The binder covers a surface of a bacterial DUF5615 domain-containing protein where strands, loops and short helical stretches meet. Aromatic and aliphatic side chains lie there among arginine, lysine and aspartate residues.

Target sequence: MSQLILDDQLDVTEVLVPIRKWITAQRLQDLRPGELVRDDRVPEILLTLQSPTFVTIDQDFWDVRLCHPDYCILYFALRDDQQEILPGLLRTLLRRQEFRSRATRMGKVARVGTKAVAYWEFRVRLLKSIQWKIRRRR

The binder is a nanobody (VHH), and it starts from this sequence: QVQLQESGGGLVQAGGSLRLSCAASAAGSRLLYAGWYRQAPGKERAAAAAAYSNGGTYAADSVKGRFTISRDNAKNTVYLQMNSLKPEDTAVYYCAAVFDDDDDPAYWGQGTQVTVSS

Backbone model:
Amino acid sequence: MSQLILDDQLDVTEVLVPIRKWITAQRLQDLRPGELVRDDRVPEILLTLQSPTFVTIDQDFWDVRLCHPDYCILYFALRDDQQEILPGLLRTLLRRQEFRSRATRMGKVARVGTKAVAYWEFRVRLLKSIQWKIRRRR
Amino acid sequence: QVQLQESGGGLVQAGGSLRLSCAASAAGSRLLYAGWYRQAPGKERAAAAAAYSNGGTYAADSVKGRFTISRDNAKNTVYLQMNSLKPEDTAVYYCAAVFDDDDDPAYWGQGTQVTVSS
Repeated sequence: MSQLILDDQLDVTEVLVPIRKWITAQRLQDLRPGELVRDDRVPEILLTLQSPTFVTIDQDFWDVRLCHPDYCILYFALRDDQQEILPGLLRTLLRRQEFRSRATRMGKVARVGTKAVAYWEFRVRLLKSIQWKIRRRR
Repeated sequence: QVQLQESGGGLVQAGGSLRLSCAASAAGSRLLYAGWYRQAPGKERAAAAAAYSNGGTYAADSVKGRFTISRDNAKNTVYLQMNSLKPEDTAVYYCAAVFDDDDDPAYWGQGTQVTVSS
């Protein structure tokens, strides 16, 4: 079972392929072939998986009410035309102790920007943040 | 630079009401999230209530039906109406906010004390 579940809106060439070089990942549609999964059904699907980390650029998933101990949601605050930034930003995030392991990520719902991340944990839903600098290598 | 200023805390008898305000100054971006958090003596800080830009709200089970959060976007202000207060609601209440801007971290106020006497 892949660690990462990518939202169907994410590009295969710009996002999935680069990410698969260093972590297990699959798209939501690969779990449910031939099914159009509505956004409000995604949490139910995640609960059928073992400790998934859901990756999206849809701001509707950054919602404290979605915090749950059995999954992680990572909302990347990027426009659709900025998806090529996502793999590097994800790699930087997963180097942080707060997000490094599959187990450490469980219960977190995060908004990941290029200079900071803001997130909640399910237990007390405290808003936390990390500020960082991201360098793009070209 | 965004700054959050809380007001409206104080001493109140059990069963009473208070209205907390959190005013955001210098905000240039849309407010995505505003939350009220509280920390009772000896306890960790935890979420009490929150409001989103789309009008959705959250309230912790311990305050549901008693606390109501609202926003005044014209004043860049978030309110927490606290009714039917109990001694266990005694805490420092903090406002937190996140704006729709990649460069801005989450912002916190300095806190306002709420004390509920029996």

Residues are numbered sequentially along each chain, not by an antibody scheme. All structures and mutational effects described here are computed, not measured. Each variant is made from, and compared with, the working design, which is the best sequence so far.

## Variant 1: A106I

Binder A106, in CDR3, rests against target L127. Replacing it with isoleucine makes the nanobody far less likely to bind, by the model. No reliable arrangement of the complex emerges, which suggests that the site lacks room for a branched side chain. Alanine stays.

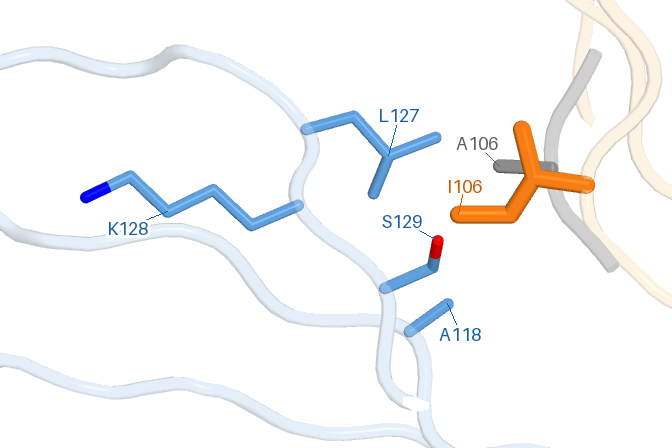
A106I near target A118, L127 and S129, with the old side chain in gray, the new one in orange and target residues in blue. Throughout, dashed lines are the polar contacts of just the one model drawn; the discussion ignores those that don't recur across predictions.

## Variant 2: Y52W

Tryptophan replaces binder Y52, a CDR2 residue that touches target D63, V64 and W120 and hydrogen-bonds to D63 and the V64 backbone. Predicted affinity is about the same. The new ring bonds to the backbone of target W62 and lies against D63, V64 and R65, apparently an even exchange. The working design keeps tyrosine.

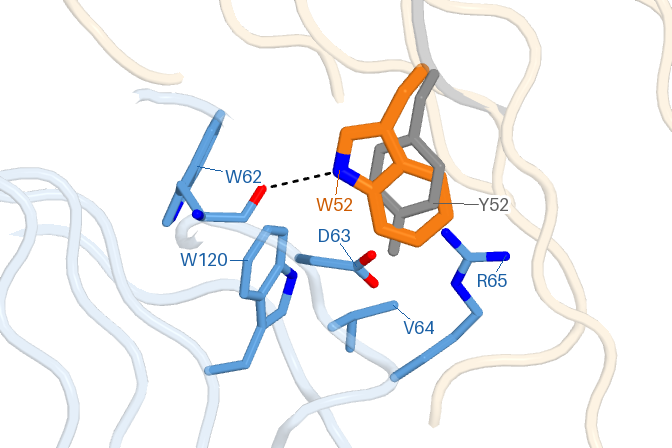
Y52W with target W62, D63, V64, R65 and W120.

## Variant 3: Y33W

In CDR1, binder Y33 meets target W62, W120 and L127 and forms a hydrogen bond with W120. With tryptophan here, predicted affinity rises sharply. W33 touches the same residues without that bond, so its broader ring probably covers this hydrophobic patch more effectively. Y33W enters the working design.

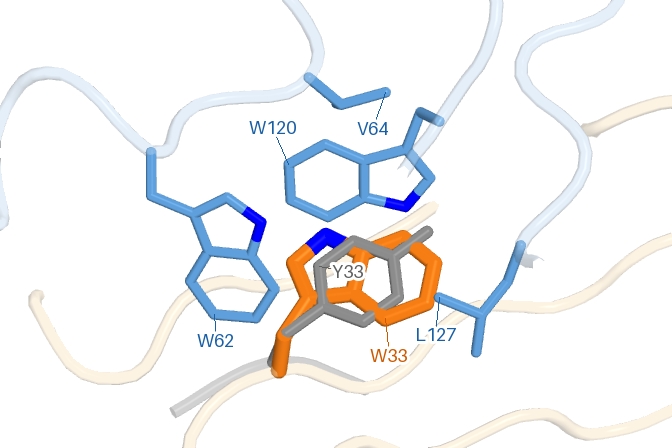
Y33W among target W62, V64, W120 and L127.

## Variant 4: D104N

Binder D104, in CDR3, only grazes target Q131. Changing it to asparagine, which has a similar shape but no charge, is predicted to stabilize the complex. N104 also makes little contact, but neighboring binder D103 gains a backbone hydrogen bond to target Q131. Removing a charge from this very acidic loop may help it settle. The mutation is carried forward alongside Y33W.

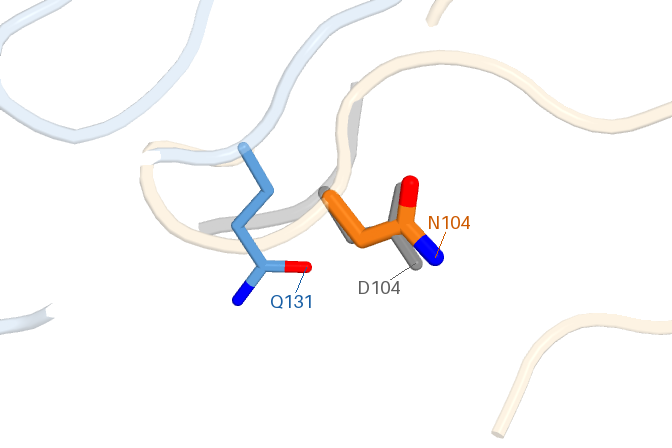
D104N beside target Q131.

## Variant 5: W33F

Phenylalanine takes the place of binder W33, which lies against target W62, W120 and L127. Predicted binding is weaker. F33 reaches the same partners, but its smaller ring presumably buries less of their surface. W33 is retained.

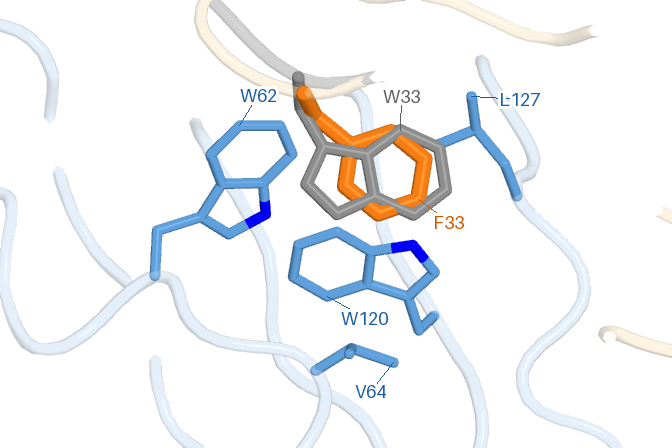
W33F with target W62, V64, W120 and L127.

## Variant 6: A106S

This mutation adds a hydroxyl to binder A106, next to target L127. The variant is expected to be a weaker binder. S106 keeps the contact and hydrogen-bonds to target S129, while binder T57 gains a backbone bond to target R65. These bonds may not repay the cost of taking a polar group out of water, and alanine remains.

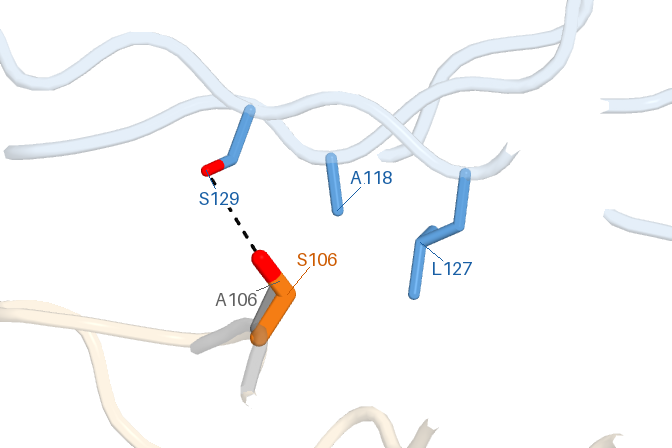
A106S near target A118, L127 and S129.

## Variant 7: D100Y

Binder D100, in CDR3, forms a salt bridge with target R111. When it becomes tyrosine, predicted affinity falls steeply. The model cannot place the nanobody with confidence, plausibly because the charge pair is gone and a bulky ring must be accommodated. D100 stays.

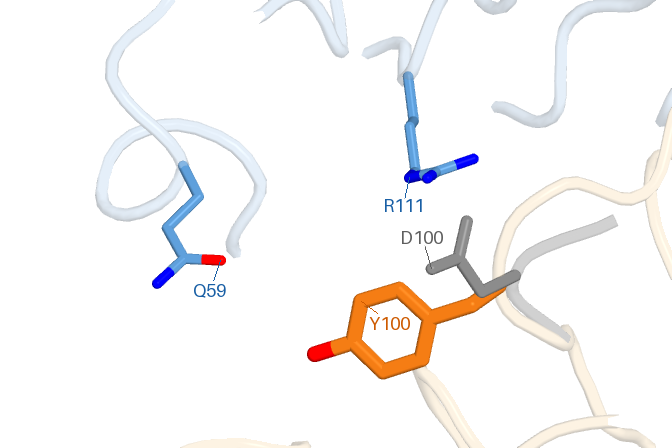
D100Y superimposed on the earlier design's pose, near target Q59 and R111.

## Variant 8: D102G

Glycine removes the side chain of binder D102, which leans against target K115 in the working design. Predicted binding is much weaker. G102 has no persistent contact with the target. Losing a negative charge near the lysine and making CDR3 more flexible could both contribute, and the mutation is dropped.

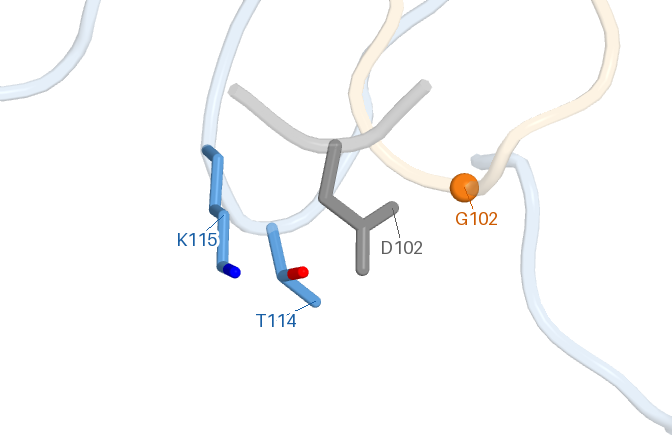
D102G beside target T114 and K115.

## Variant 9: D100W

Binder D100, the salt-bridge partner of target R111, now becomes tryptophan. By the model, this variant is far less likely to bind, and its position on the target is uncertain. As with tyrosine, a large neutral ring seems unable to stand in for a small carboxylate. Aspartate is kept.

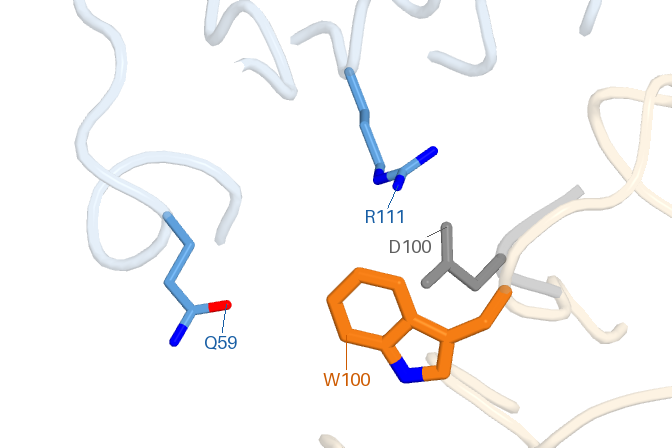
D100W superimposed on the earlier design's pose, with target Q59 and R111.

## Variant 10: Y58I

Binder Y58, in CDR2, lies across target V64, R65 and R125. Mutation to isoleucine leaves predicted binding essentially unchanged. I58 touches V64 and R65 but not R125. Elsewhere, binder W108 gains a hydrogen bond to the target L127 backbone, and binder D102 loses contact with target K115. A nonpolar side chain may suffice here, but without a clear gain tyrosine stays.

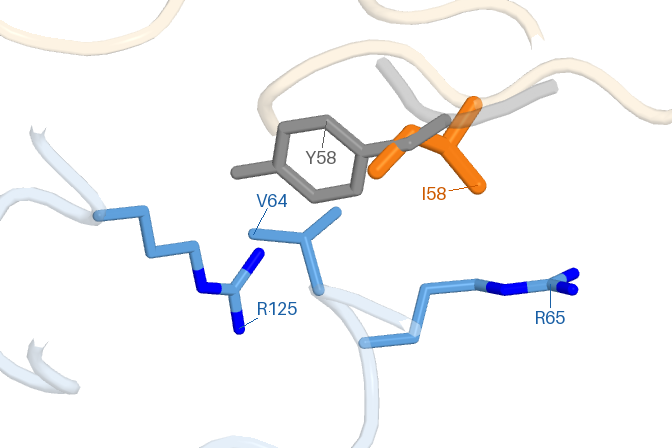
Y58I with target V64, R65 and R125.

## Variant 11: F99P

Proline replaces binder F99, a CDR3 residue in only marginal contact with target R111. The mutation is predicted to destabilize the complex severely. P99 makes no lasting contact, and its neighbors lose partners: binder V98, D100 and D102 part from target W62, R111 and K115, respectively. New hydrogen bonds from binder T57 to target R65 and binder D102 to target T114 do not compensate.

Proline restricts the backbone and probably reshapes the loop, so even a position that scarcely meets the target can matter. F99 remains.

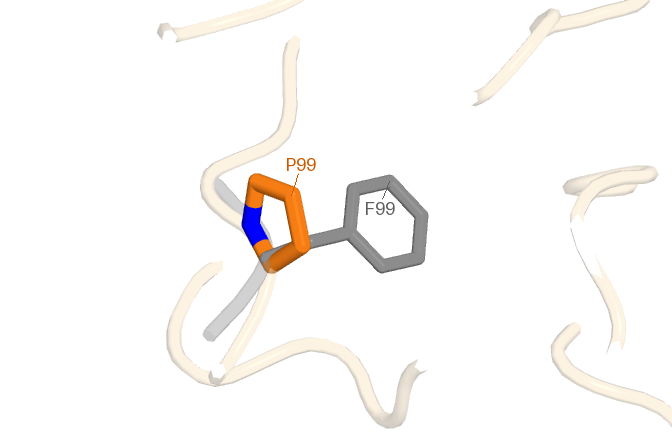
F99P, with no target residue close enough to be drawn.

## Variant 12: W33L

Binder W33, in contact with target W62, W120 and L127, is changed to leucine. Predicted affinity falls a long way. L33 no longer reaches L127. Binder Y37, in the framework, also loses its hydrogen bonds to the backbone of target R125 and L127, bonding to W120 instead. Leucine seems too small to span the patch, and tryptophan is kept.

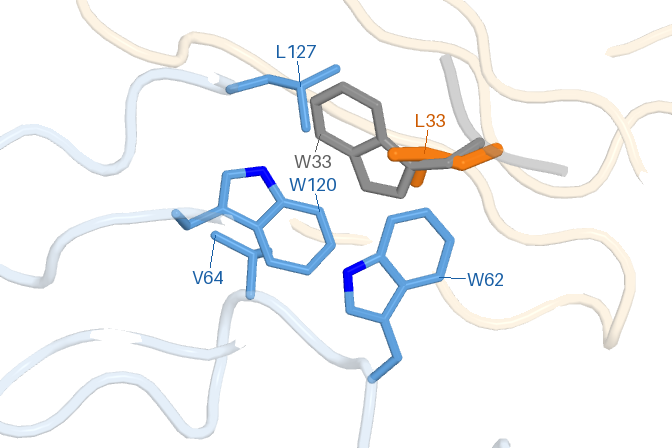
W33L among target W62, V64, W120 and L127.

## Variant 13: L32K

In CDR1, binder L32 sits against target R111. The lysine variant is expected to be a much weaker binder, and the model finds no convincing way to dock it. Repulsion is a likely cause, since leucine can lie along an arginine without bringing a second positive charge to it. L32 stays.

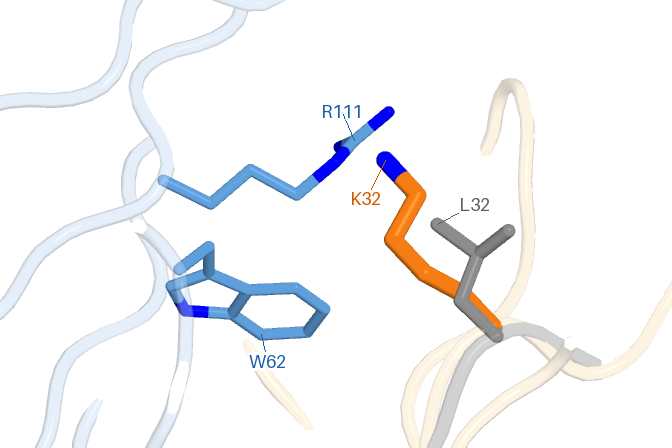
L32K superimposed on the earlier design's pose, near target W62 and R111.

## Variant 14: W33Y

With N104 present, binder W33 reverts to tyrosine at its site against target W62, W120 and L127. Predicted binding is far weaker. Y33 keeps these contacts and regains the W120 hydrogen bond. Binder A47 replaces Y37 against target R125, and binder V98 loses target A118.

Phenylalanine costs less in the same working design, so ring size is probably only part of the explanation, and burying the hydroxyl may carry its own penalty. W33 is retained.

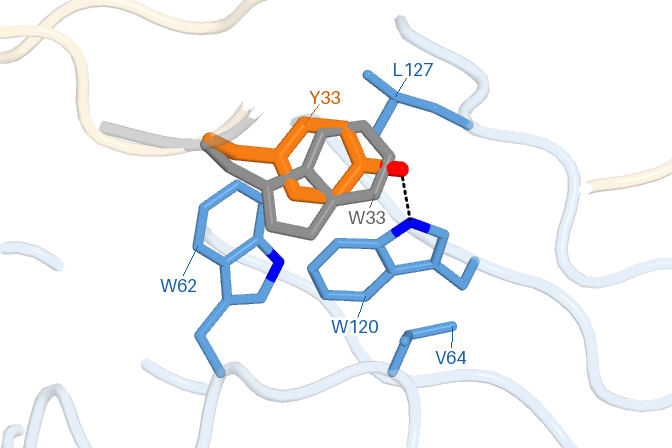
W33Y with target W62, V64, W120 and L127.

## Variant 15: Y52T

Binder Y52 now touches target D63 and hydrogen-bonds to it and to the V64 backbone. Substituting the much smaller threonine raises predicted affinity. T52 contacts target D63 and R65 and bonds to R65. Next door, binder S53 gains contact with target D60 and hydrogen bonds to D60 and D63. The shorter side chain probably lets CDR2 approach more closely than either aromatic ring allows. Y52T joins the working design.

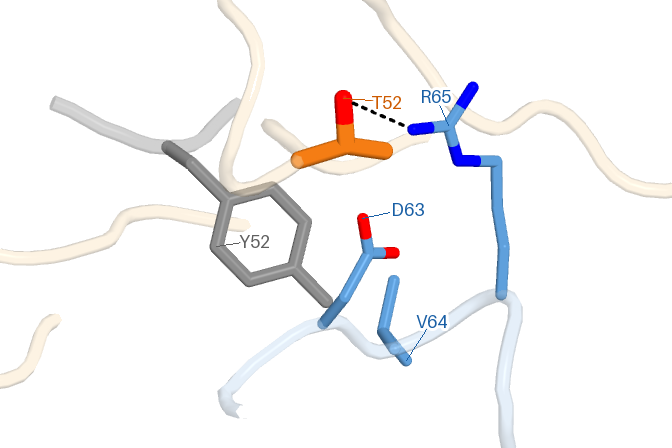
Y52T near target D63, V64 and R65, with the earlier binder superimposed on the variant's pose.

## Variant 16: D103E

Binder D103 forms a salt bridge with target K115 and a backbone hydrogen bond with target Q131. Lengthening it to glutamate makes no appreciable difference to predicted affinity. E103 preserves both interactions and also rests against K115, suggesting that either acid can serve. The working design keeps D103.

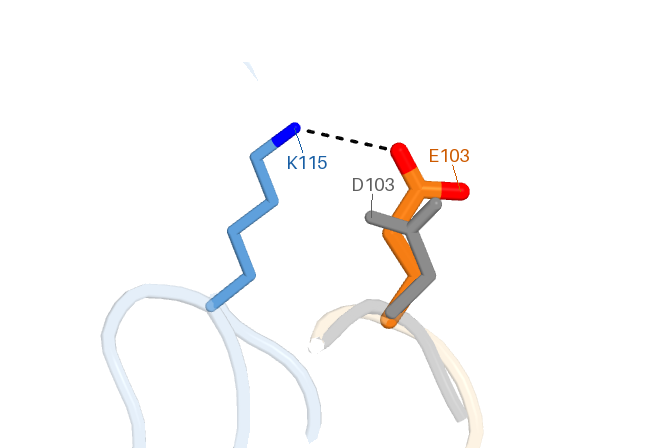
D103E beside target K115.

## Variant 17: W33Y with T52 present

Tyrosine again replaces binder W33, which in this working design touches target W120 and L127. The reversion is predicted to destabilize the complex. Y33 adds contacts with target W62 and V64 and bonds to W120, but binder T52 no longer nestles against target R65, and binder S53 loses its hold on target D60. Extra contacts at one position thus appear to come at the expense of another loop. Tryptophan stays.

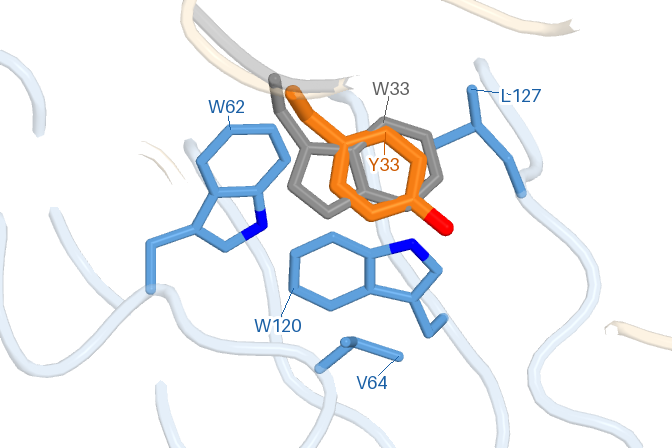
W33Y among target W62, V64, W120 and L127.

## Variant 18: V98D

Aspartate replaces binder V98, a CDR3 residue that touches target L127. The model rates binding as far less likely and yields no dependable complex. Burying a charge beside leucine is probably too costly, so valine is kept.

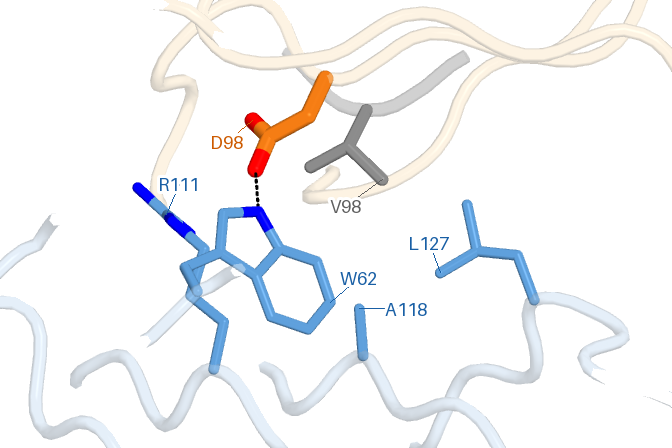
V98D with target W62, R111, A118 and L127.

## What the target asks of a binder

The best design carries Y33W, Y52T and D104N. Its predicted binding is far stronger than that of the starting nanobody, and its interface is modelled with confidence.

Final sequence: QVQLQESGGGLVQAGGSLRLSCAASAAGSRLLWAGWYRQAPGKERAAAAAATSNGGTYAADSVKGRFTISRDNAKNTVYLQMNSLKPEDTAVYYCAAVFDDDDNPAYWGQGTQVTVSS

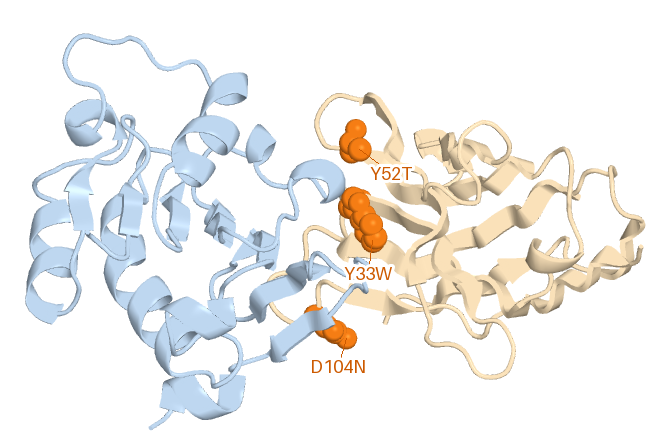
The whole final complex, with the target in pale blue, the binder in pale orange and the side chains that differ from the start as orange spheres.

The predictions favor a closely fitted nonpolar center over target W120 and L127. Binder position 33 does best with tryptophan, ahead of phenylalanine, tyrosine and leucine. Beside it, position 98 favors valine over an acid, and position 106 favors alanine over a bulkier or more polar residue. Binder framework residues Y37, E44 to A47 and W108 cover target R123 to L127, although no variant tests them.

Around this center, the predictions favor complementing the target's positive charges. Target R111 is best met by aspartate at binder position 100 and leucine at 32, and target K115 by either acid at 103, with aspartate retained at 102. Neutral asparagine is preferred at binder position 104, which hydrogen-bonds to target Q131 in the final complex. In CDR2, a small polar threonine at 52 appears to help that loop bond with target D60, D63 and R65, while binder position 58 accepts tyrosine or isoleucine.

By the model, the changes to avoid in the binder are a positive charge at 32, a smaller side chain at 33, a negative charge at 98, an aromatic ring at 100, added bulk at 106, and proline at 99 or glycine at 102, either of which may disturb the shape of CDR3.